# Substitutions in a minibinder against a sulfotransferase family protein

The target was a sulfotransferase family protein from Alphaproteobacteria.

Target sequence: MLYSPSHQFIFVHIYKTGGESVMAALRKYCPVYLRNRYVRKSVQLLPAVAQPMIDWREALVNRQHMTAEQIRYAMPPDLFEAAVKFAFVRNPWDWQVSEYAYACQSKAHPYHEQVRGFGNFKTYIRHKCENDTRLQCSFVYDMTGARLVQHVGRFETLNEDFARICTALGLDETLPHVNASKRKRDWRTYYDDTTFDLVREAYKLDIETFGYGEGGIGDVAIPDRLDAPDGWYKTQNDEVT

Starting binder sequence: QRPLSPYQKSQFRRMVEHYADFLGNPEVIADAYEALEASGNPKELDRRLKALLPKYGPRERAFLRLLRQFVRLWQR

Backbone model:
């Protein structure tokens, strides 16, 4: 996540949605003590009177992929409410392929060995959809279904949406040129009809909310409220590692 | 383990109060407050909240999991 007190914005960083480029472009608007963990160590040595600043700052600096709801309760309420919140989302089918490819490639990934153990994407995604789903809606909406994020951009139109969001924030920024060494394989080639339908059902709320019907991009206004389910995701252990 | 600070306790209470009307279940609210008051540090609070999960249905469990995720931000 990024918080700019001087420019009154919060970036809600959903993993695998192009957020690294957004972080790089906007980091300069964030004070060093809110983005540098080495300064974190110095702040921890401050006297007890500084403890409220230490507590909420530590939560923000140590967590890259916080939900908007987590950020709301990690920081002072007036600072959260005054800031404009924005996030980027991705086509759920493409998003799952991206997570799979990253987990397989990166030995540092917490689930590297587990994900590689499935042997292929179709076996992985069956298990994922049945046992361990997390919706992008959970980053944008609170548990009651109320929207916490004012602007949502799409990974598929990242440059255009970033420029639009920066205009809304009063910033004059563009994303740097993206390196062309991306994965060439179309995400559609990872699915058959059965596994495509599994993702459609497991991520139905993301597809409908963000306008990803049949893997295409539609012009759908992001609703201010959802009919919140009894949970935005499922996990085998109800644990966060 | 660092003790729960007055700030951490106030933010926990703020979260519980915010969702009280949505949950419509005074028992889970009372249990969350009791867990907070009985706990000296974030790790103990997380353990007490985990112990409440089997008592409740899906909506209350989602709320308790949300509280646990928040409390785990403090376990450093």
């Amino acid at each position: 996540m990024l918080y700019s007190p001087s420019h009154q914005f919060i970036f809600v960083h959903i993993y695998k949605t192009g957020g690294e480029s957004v972080m790089a472009a906007l980091r300069k608007y964030c004070p060093v003590y809110l983005r540098n963990r080495y300064v974190r160590k110095s702040v921890q040595l401050l006297p007890a009177v500084a403890q409220p600043m230490i507590d909420w700052r530590e939560a923000l600096v140590n967590r890259q992929h916080m939900t908007a709801e987590q950020i709301r309760y990690a920081m002072p309420p007036d600072l959260f409410e005054a800031a404009v919140k924005f996030a980027f989302v991705r086509n759920p089918w493409d998003w799952q392929v991206s997570e799979y490819a990253y987990a397989c490639q990166s030995k540092a990934h917490p689930y590297h060995e587990q994900v590689r153990g499935f042997g292929n994407f179709k076996t992985y995604i069956r298990h994922k959809c049945e046992n361990d789903t997390r919706l992008q809606c959970s980053f944008v909406y609170d548990m009651t279904g109320a929207r916490l994020v004012q602007h949502v951009g799409r990974f598929e139109t990242l440059n255009e949406d970033f420029a639009r969001i920066c205009t809304a924030l009063g910033l004059d920024e563009t994303l740097p040129h993206v390196n062309a060494s991306k994965r060439k394989r179309d995400w559609r080639t990872y699915y058959d009809d059965t596994t495509f339908d599994l993702v459609r059902e497991a991520y139905k709320l993301d597809i409908e909310t963000f306008g990803y019907g049949e893997g295409g991009i539609g012009d759908v206004a992001i609703p201010d409220r959802l009919d919140a389910p009894d949970g935005w995701y499922k996990t085998q252990n109800d644990e966060v590692t | 383990q660092r003790p729960l600070s007055p700030y951490q306790k106030s933010q926990f209470r703020r979260m519980v109060e915010h969702y009280a009307d949505f949950l419509g279940n005074p028992e889970v609210i009372a249990d969350a407050y009791e867990a907070l008051e009985a706990s000296g540090n974030p790790k103990e609070l997380d353990r007490r909240l985990k112990a409440l999960l089997p008592k409740y249905g899906p909506r209350e469990r989602a709320f308790l999991r949300l509280l646990r995720q928040f409390v785990r931000l403090w376990q450093r």

All structures and binding outcomes described here were predicted by computer, not measured.

## 1. Arg14Val and Arg65Asn

Binder Arg14, in helix 1, hydrogen-bonded to the backbone of target Arg72 and lay against Tyr73 and Pro77. Binder Arg65, in helix 4, formed a salt bridge with target Asp238. The Arg14Val/Arg65Asn variant showed reduced predicted binding and was discarded. Val14 only grazed Tyr73 and Asn65 found no lasting partner, suggesting that the shorter, neutral side chains could not replace the arginines, though either loss could have been responsible.

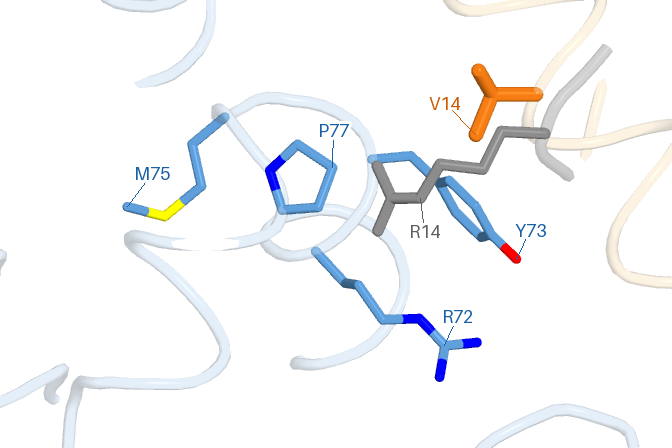
Arg14Val, with the old side chain gray, the new one orange, and target Arg72, Tyr73, Met75 and Pro77 blue. Throughout, dashed lines are the polar contacts of just the one model drawn; some don't hold up in repeat predictions, and the text doesn't count them.

## 2. Leu66Lys

Binder Leu66, in helix 4, rested against target Glu69 and Met143. The Leu66Lys variant was expected to bind much more tightly than the starting design and became the running best. Lys66 kept both contacts and added a salt bridge to Glu69. Lysine probably suited this mixed surface by offering a hydrocarbon stem to the methionine and a positive tip to the glutamate. Elsewhere, binder His18 gained a hydrogen bond to target Asp142, while binder Ala62 and Leu73 met target Tyr233 and Met66, respectively.

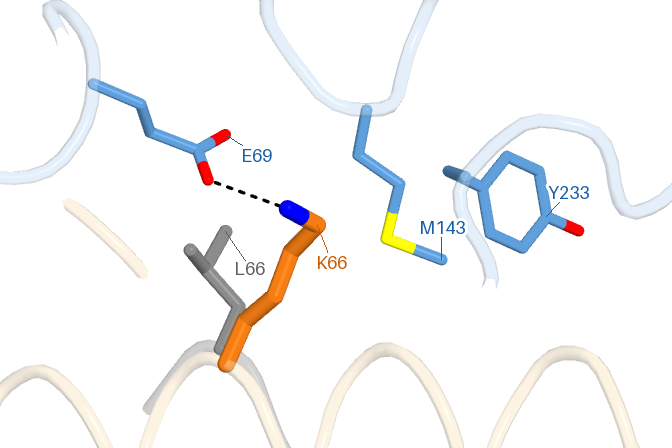
Leu66Lys beside target Glu69, Met143 and Tyr233.

## 3. Arg76Glu

The binder's terminal Arg76 touched target Arg40 and lay near the like charges of Arg40 and Arg63. Relative to the running best, Arg76Glu probably bound worse, according to the prediction, and was dropped. Although charge reversal might have created an attraction, Glu76 made no persistent contact. The lost packing may have outweighed any relief from repulsion.

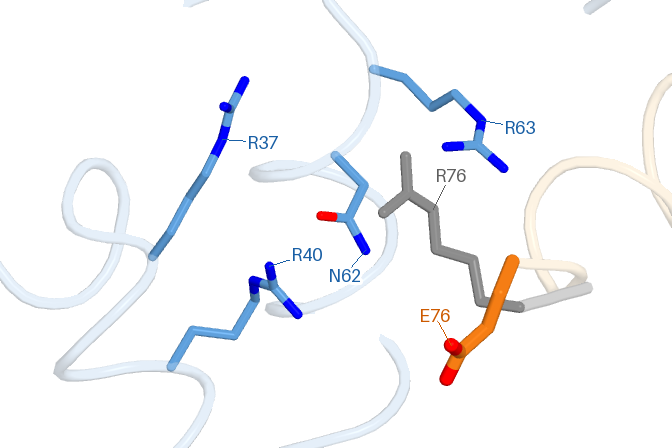
Arg76Glu near target Arg37, Arg40, Asn62 and Arg63.

## 4. Tyr7Ala and Arg14Ala

Binder Tyr7, in helix 1, nestled against target Pro52, Asp55 and Trp56 and hydrogen-bonded to the Ala74 backbone, while binder Arg14 held the backbone of target Arg72. With both replaced by alanine, the predicted verdict was severe impairment, and the pair was rejected. Ala7 lost hold of the target, Ala14 merely brushed Tyr73, and binder Gln11 lost its bonds to the backbone of target Tyr73 and Met75. Removing two large side chains likely loosened helix 1, although their shares could not be separated.

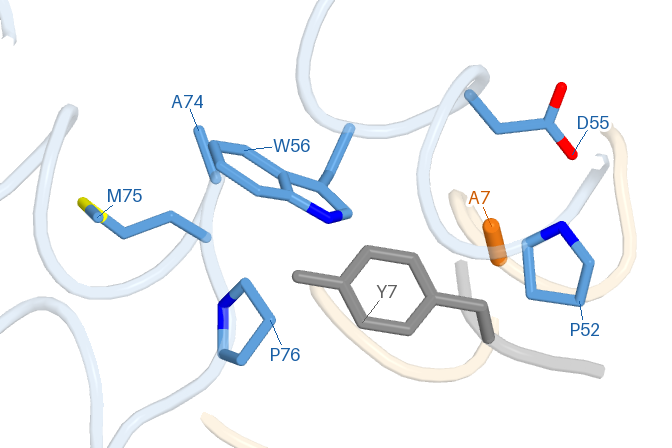
Tyr7Ala among target Pro52, Asp55, Trp56 and Ala74.

## 5. His18Met

Binder His18, in helix 1, contacted target Tyr73 and hydrogen-bonded to Asp142. The His18Met variant showed greatly reduced binding in the model and was not kept. Met18 still lay against Tyr73 but made no hydrogen bond, suggesting that this position needed a polar group as well as packing.

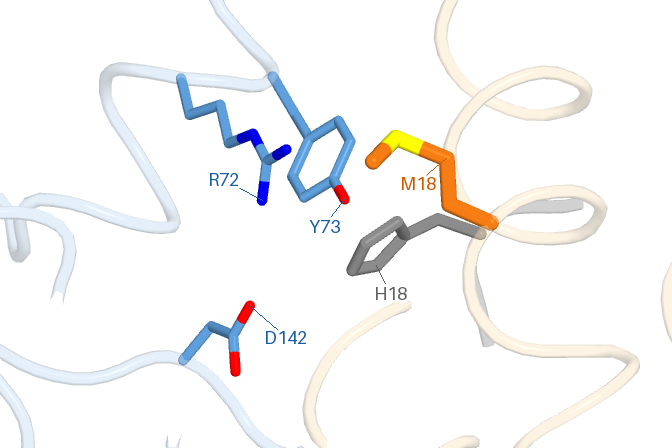
His18Met beside target Arg72, Tyr73 and Asp142.

## 6. Phe22Ser

Binder Phe22, further along helix 1, covered target Met143, Thr144 and Tyr233. The Phe22Ser variant was expected to bind far more weakly than the running best and was discarded. Ser22 retained only a glancing contact with Thr144. A small polar side chain presumably could not bury this largely nonpolar patch as the ring had.

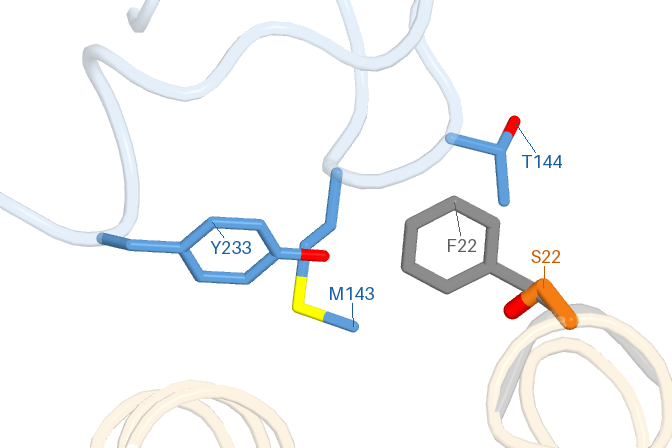
Phe22Ser facing target Met143, Thr144 and Tyr233.

## 7. Arg2Ser and Tyr7Phe

Arg2, in the binder's opening loop, formed a salt bridge with target Glu58, and binder Tyr7 bonded to the backbone of target Ala74. Relative to the running best, Arg2Ser/Tyr7Phe was predicted to bind worse and was dropped. Ser2 had no stable partner. Phe7 settled against target Trp56, Ala74, Met75 and Pro76 but, lacking a hydroxyl, lost the hydrogen bond. Either missing polar interaction could explain the decline.

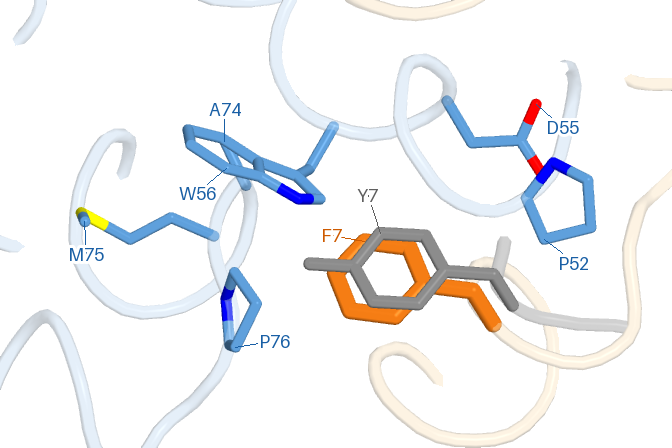
Tyr7Phe among target Trp56, Ala74, Met75 and Pro76.

## 8. Tyr19His and Phe22His

Binder Tyr19 hydrogen-bonded to target Glu69 and the Met143 backbone, and shared the Met143 and Thr144 surface with binder Phe22. When both became histidine, the computed verdict was major impairment, and the running best stood. The variant could not be placed reliably on the target, leaving its contacts unknown. Smaller, more polar rings may have covered the patch poorly.

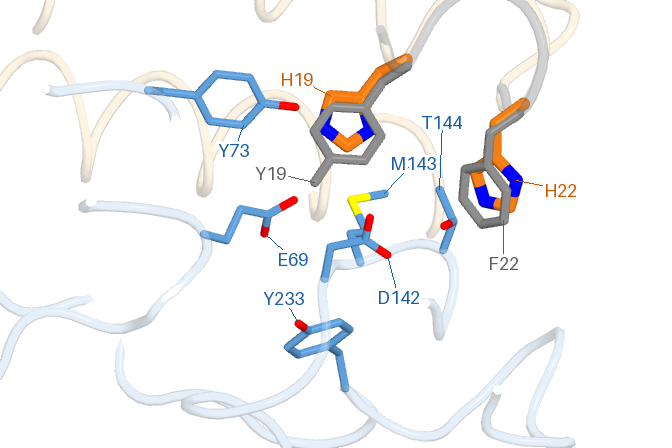
Tyr19His and Phe22His with target Glu69, Met143, Thr144 and Tyr233.

## 9. Arg14Tyr and Phe22Asn

Binder Arg14 lay across target Tyr73 and Pro77, and binder Phe22 occupied the patch around target Met143. The Arg14Tyr/Phe22Asn variant showed sharply reduced predicted binding and was rejected. Its placement was too uncertain for contacts to explain the result, which nevertheless agreed with earlier losses involving these positions.

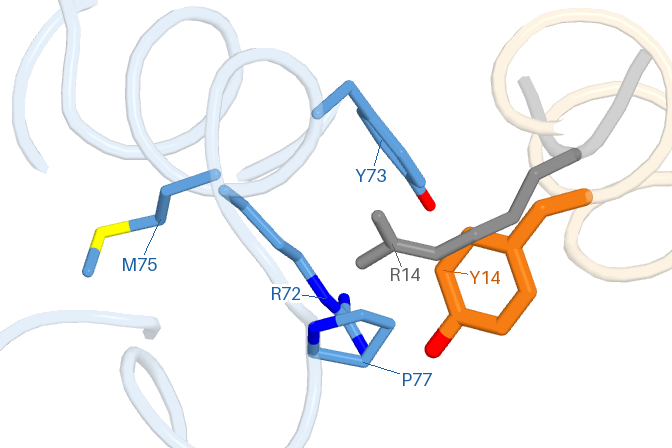
Arg14Tyr near target Arg72, Tyr73, Met75 and Pro77.

## 10. His18Asp and Trp74Phe

Binder His18 engaged target Tyr73 and Asp142, whereas binder Trp74, in helix 4, only skimmed target Asp55 and Ala59. The His18Asp/Trp74Phe variant was expected to bind more tightly and became the running best. Asp18 stayed against Tyr73 and now hydrogen-bonded to it, and binder Tyr19 also reached that ring. Phe74 remained as peripheral as the tryptophan had been. The new bond fitted a preference for a polar residue at position 18, but neither substitution was tested alone.

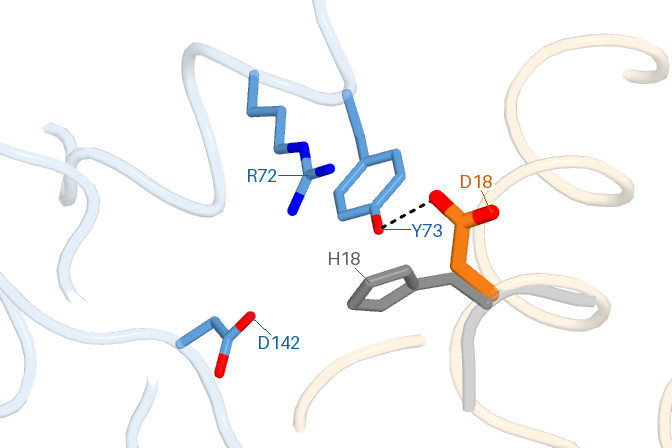
His18Asp beside target Arg72, Tyr73 and Asp142.

## 11. Gln8Val and Phe70Val

Binder Gln8 made marginal contact with target Asp55, and binder Phe70, in helix 4, leaned on target Tyr73. Relative to the running best, Gln8Val/Phe70Val probably bound better, as modelled, and both substitutions were carried forward. Each valine kept its predecessor's contact, while binder Gln69 gained a hydrogen bond to target Gln70 and binder Tyr7 reached target Pro76. Reduced bulk may have let the helices settle differently, though neither substitution could be credited individually.

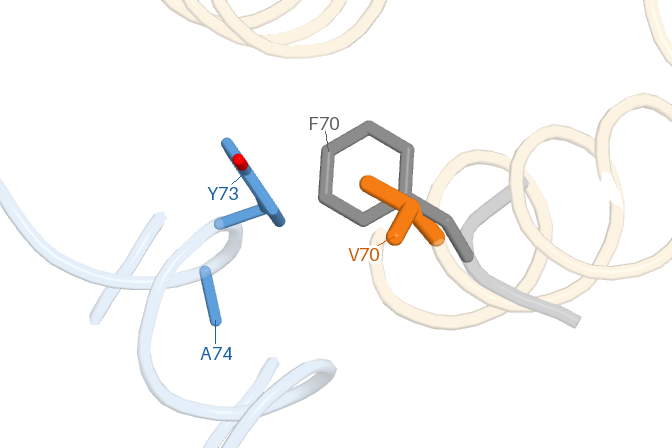
Phe70Val beside target Tyr73 and Ala74.

## 12. Lys50Asn

Binder Lys50, in helix 3, had no sustained contact with the target. With Lys50Asn introduced, the predicted verdict was essentially no change, and lysine was retained. Asn50 was equally unengaged, which likely explained the neutral step.

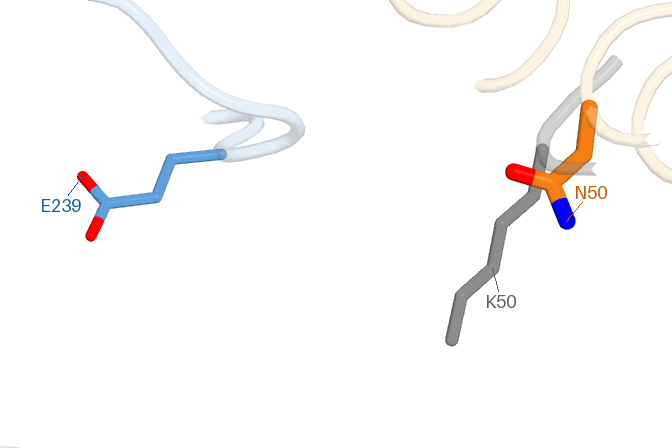
Lys50Asn with target Glu239.

## 13. Phe74Leu

In the running best, binder Phe74 now sat against target Asp55, Ala59 and Ala74. The Phe74Leu variant showed roughly unchanged predicted binding and was not adopted. Leu74 contacted target Trp56 and Ala74, suggesting that another hydrophobic side chain could serve here. Binder Arg2 and Ser5 lost their respective links to target Glu58 and Asp55 without evident net cost.

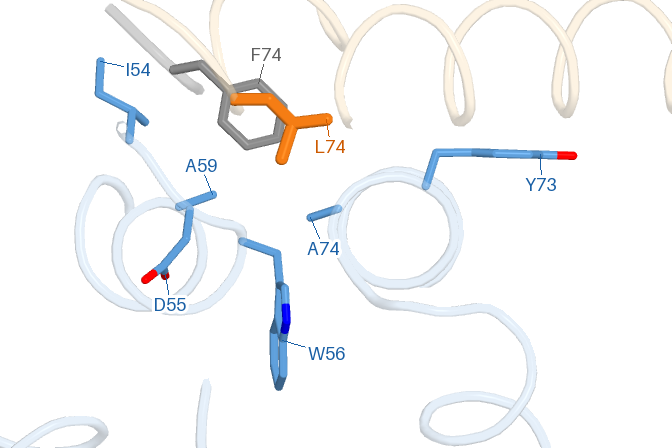
Phe74Leu among target Asp55, Trp56, Ala59 and Ala74.

## 14. Arg2Lys

Binder Arg2 paired with target Glu58. The Arg2Lys variant was expected to bind about as tightly as the running best, which stayed in place. Lys2 preserved the salt bridge, so either positive side chain appeared adequate.

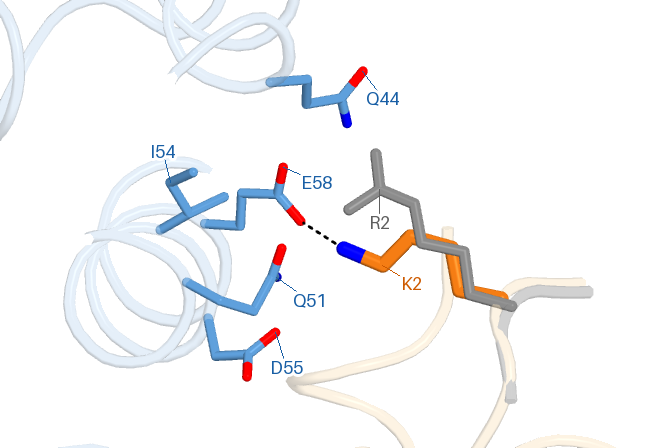
Arg2Lys near target Asp55 and Glu58.

## 15. Arg14Pro

Binder Arg14 now hydrogen-bonded to the backbone of target Arg72 and Met75 and lay against Tyr73 and Pro77, despite the nearby positive charge of Arg72. Relative to the running best, Arg14Pro was predicted to bind worse and was discarded. Pro14 scarcely reached Tyr73. Like valine and alanine, it presumably lacked arginine's length and hydrogen-bond donors, and it may also have strained the helix.

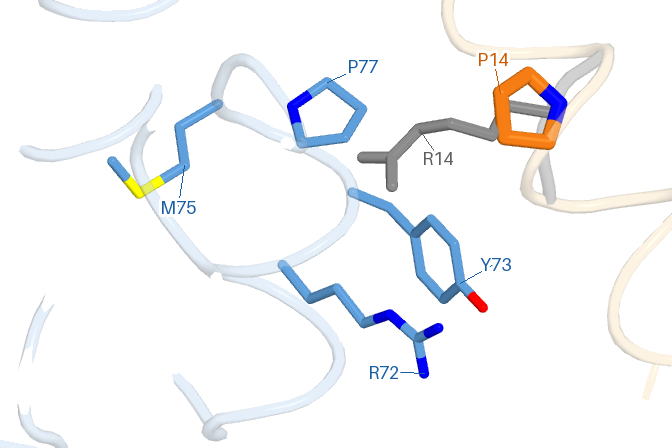
Arg14Pro near target Arg72, Tyr73, Met75 and Pro77.

## The final design and the target's preferences

The best design combined Gln8Val, His18Asp, Leu66Lys, Phe70Val and Trp74Phe, and was predicted to bind far better than the start, with a confidently modelled interface.

Final binder sequence: QRPLSPYVKSQFRRMVEDYADFLGNPEVIADAYEALEASGNPKELDRRLKALLPKYGPRERAFLRKLRQVVRLFQR

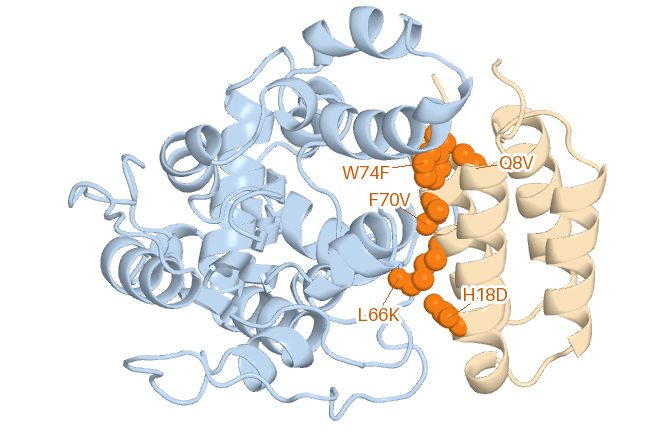
The final complex, with the target pale blue, the binder pale orange and the substituted side chains as orange spheres.

The predictions favored an interface carried by binder helices 1 and 4 around target Tyr73, Glu69 and Met143. The clearest gain came from lysine at binder position 66, pairing with Glu69 while covering Met143. Along helix 1, they favored Phe22 on the Met143 patch, a long hydrogen-bonding Arg14, and a polar residue at 18, where the final aspartate also formed a salt bridge with target Arg72. Support for binder Tyr7, Tyr19 and Arg65, and for valine at 8 and 70, came only from paired substitutions.

Binder position 2 accepted arginine or lysine, and position 74 phenylalanine or leucine. The predictions disfavored smaller polar residues at binder position 22, short side chains at 14, methionine at 18 and glutamate at 76.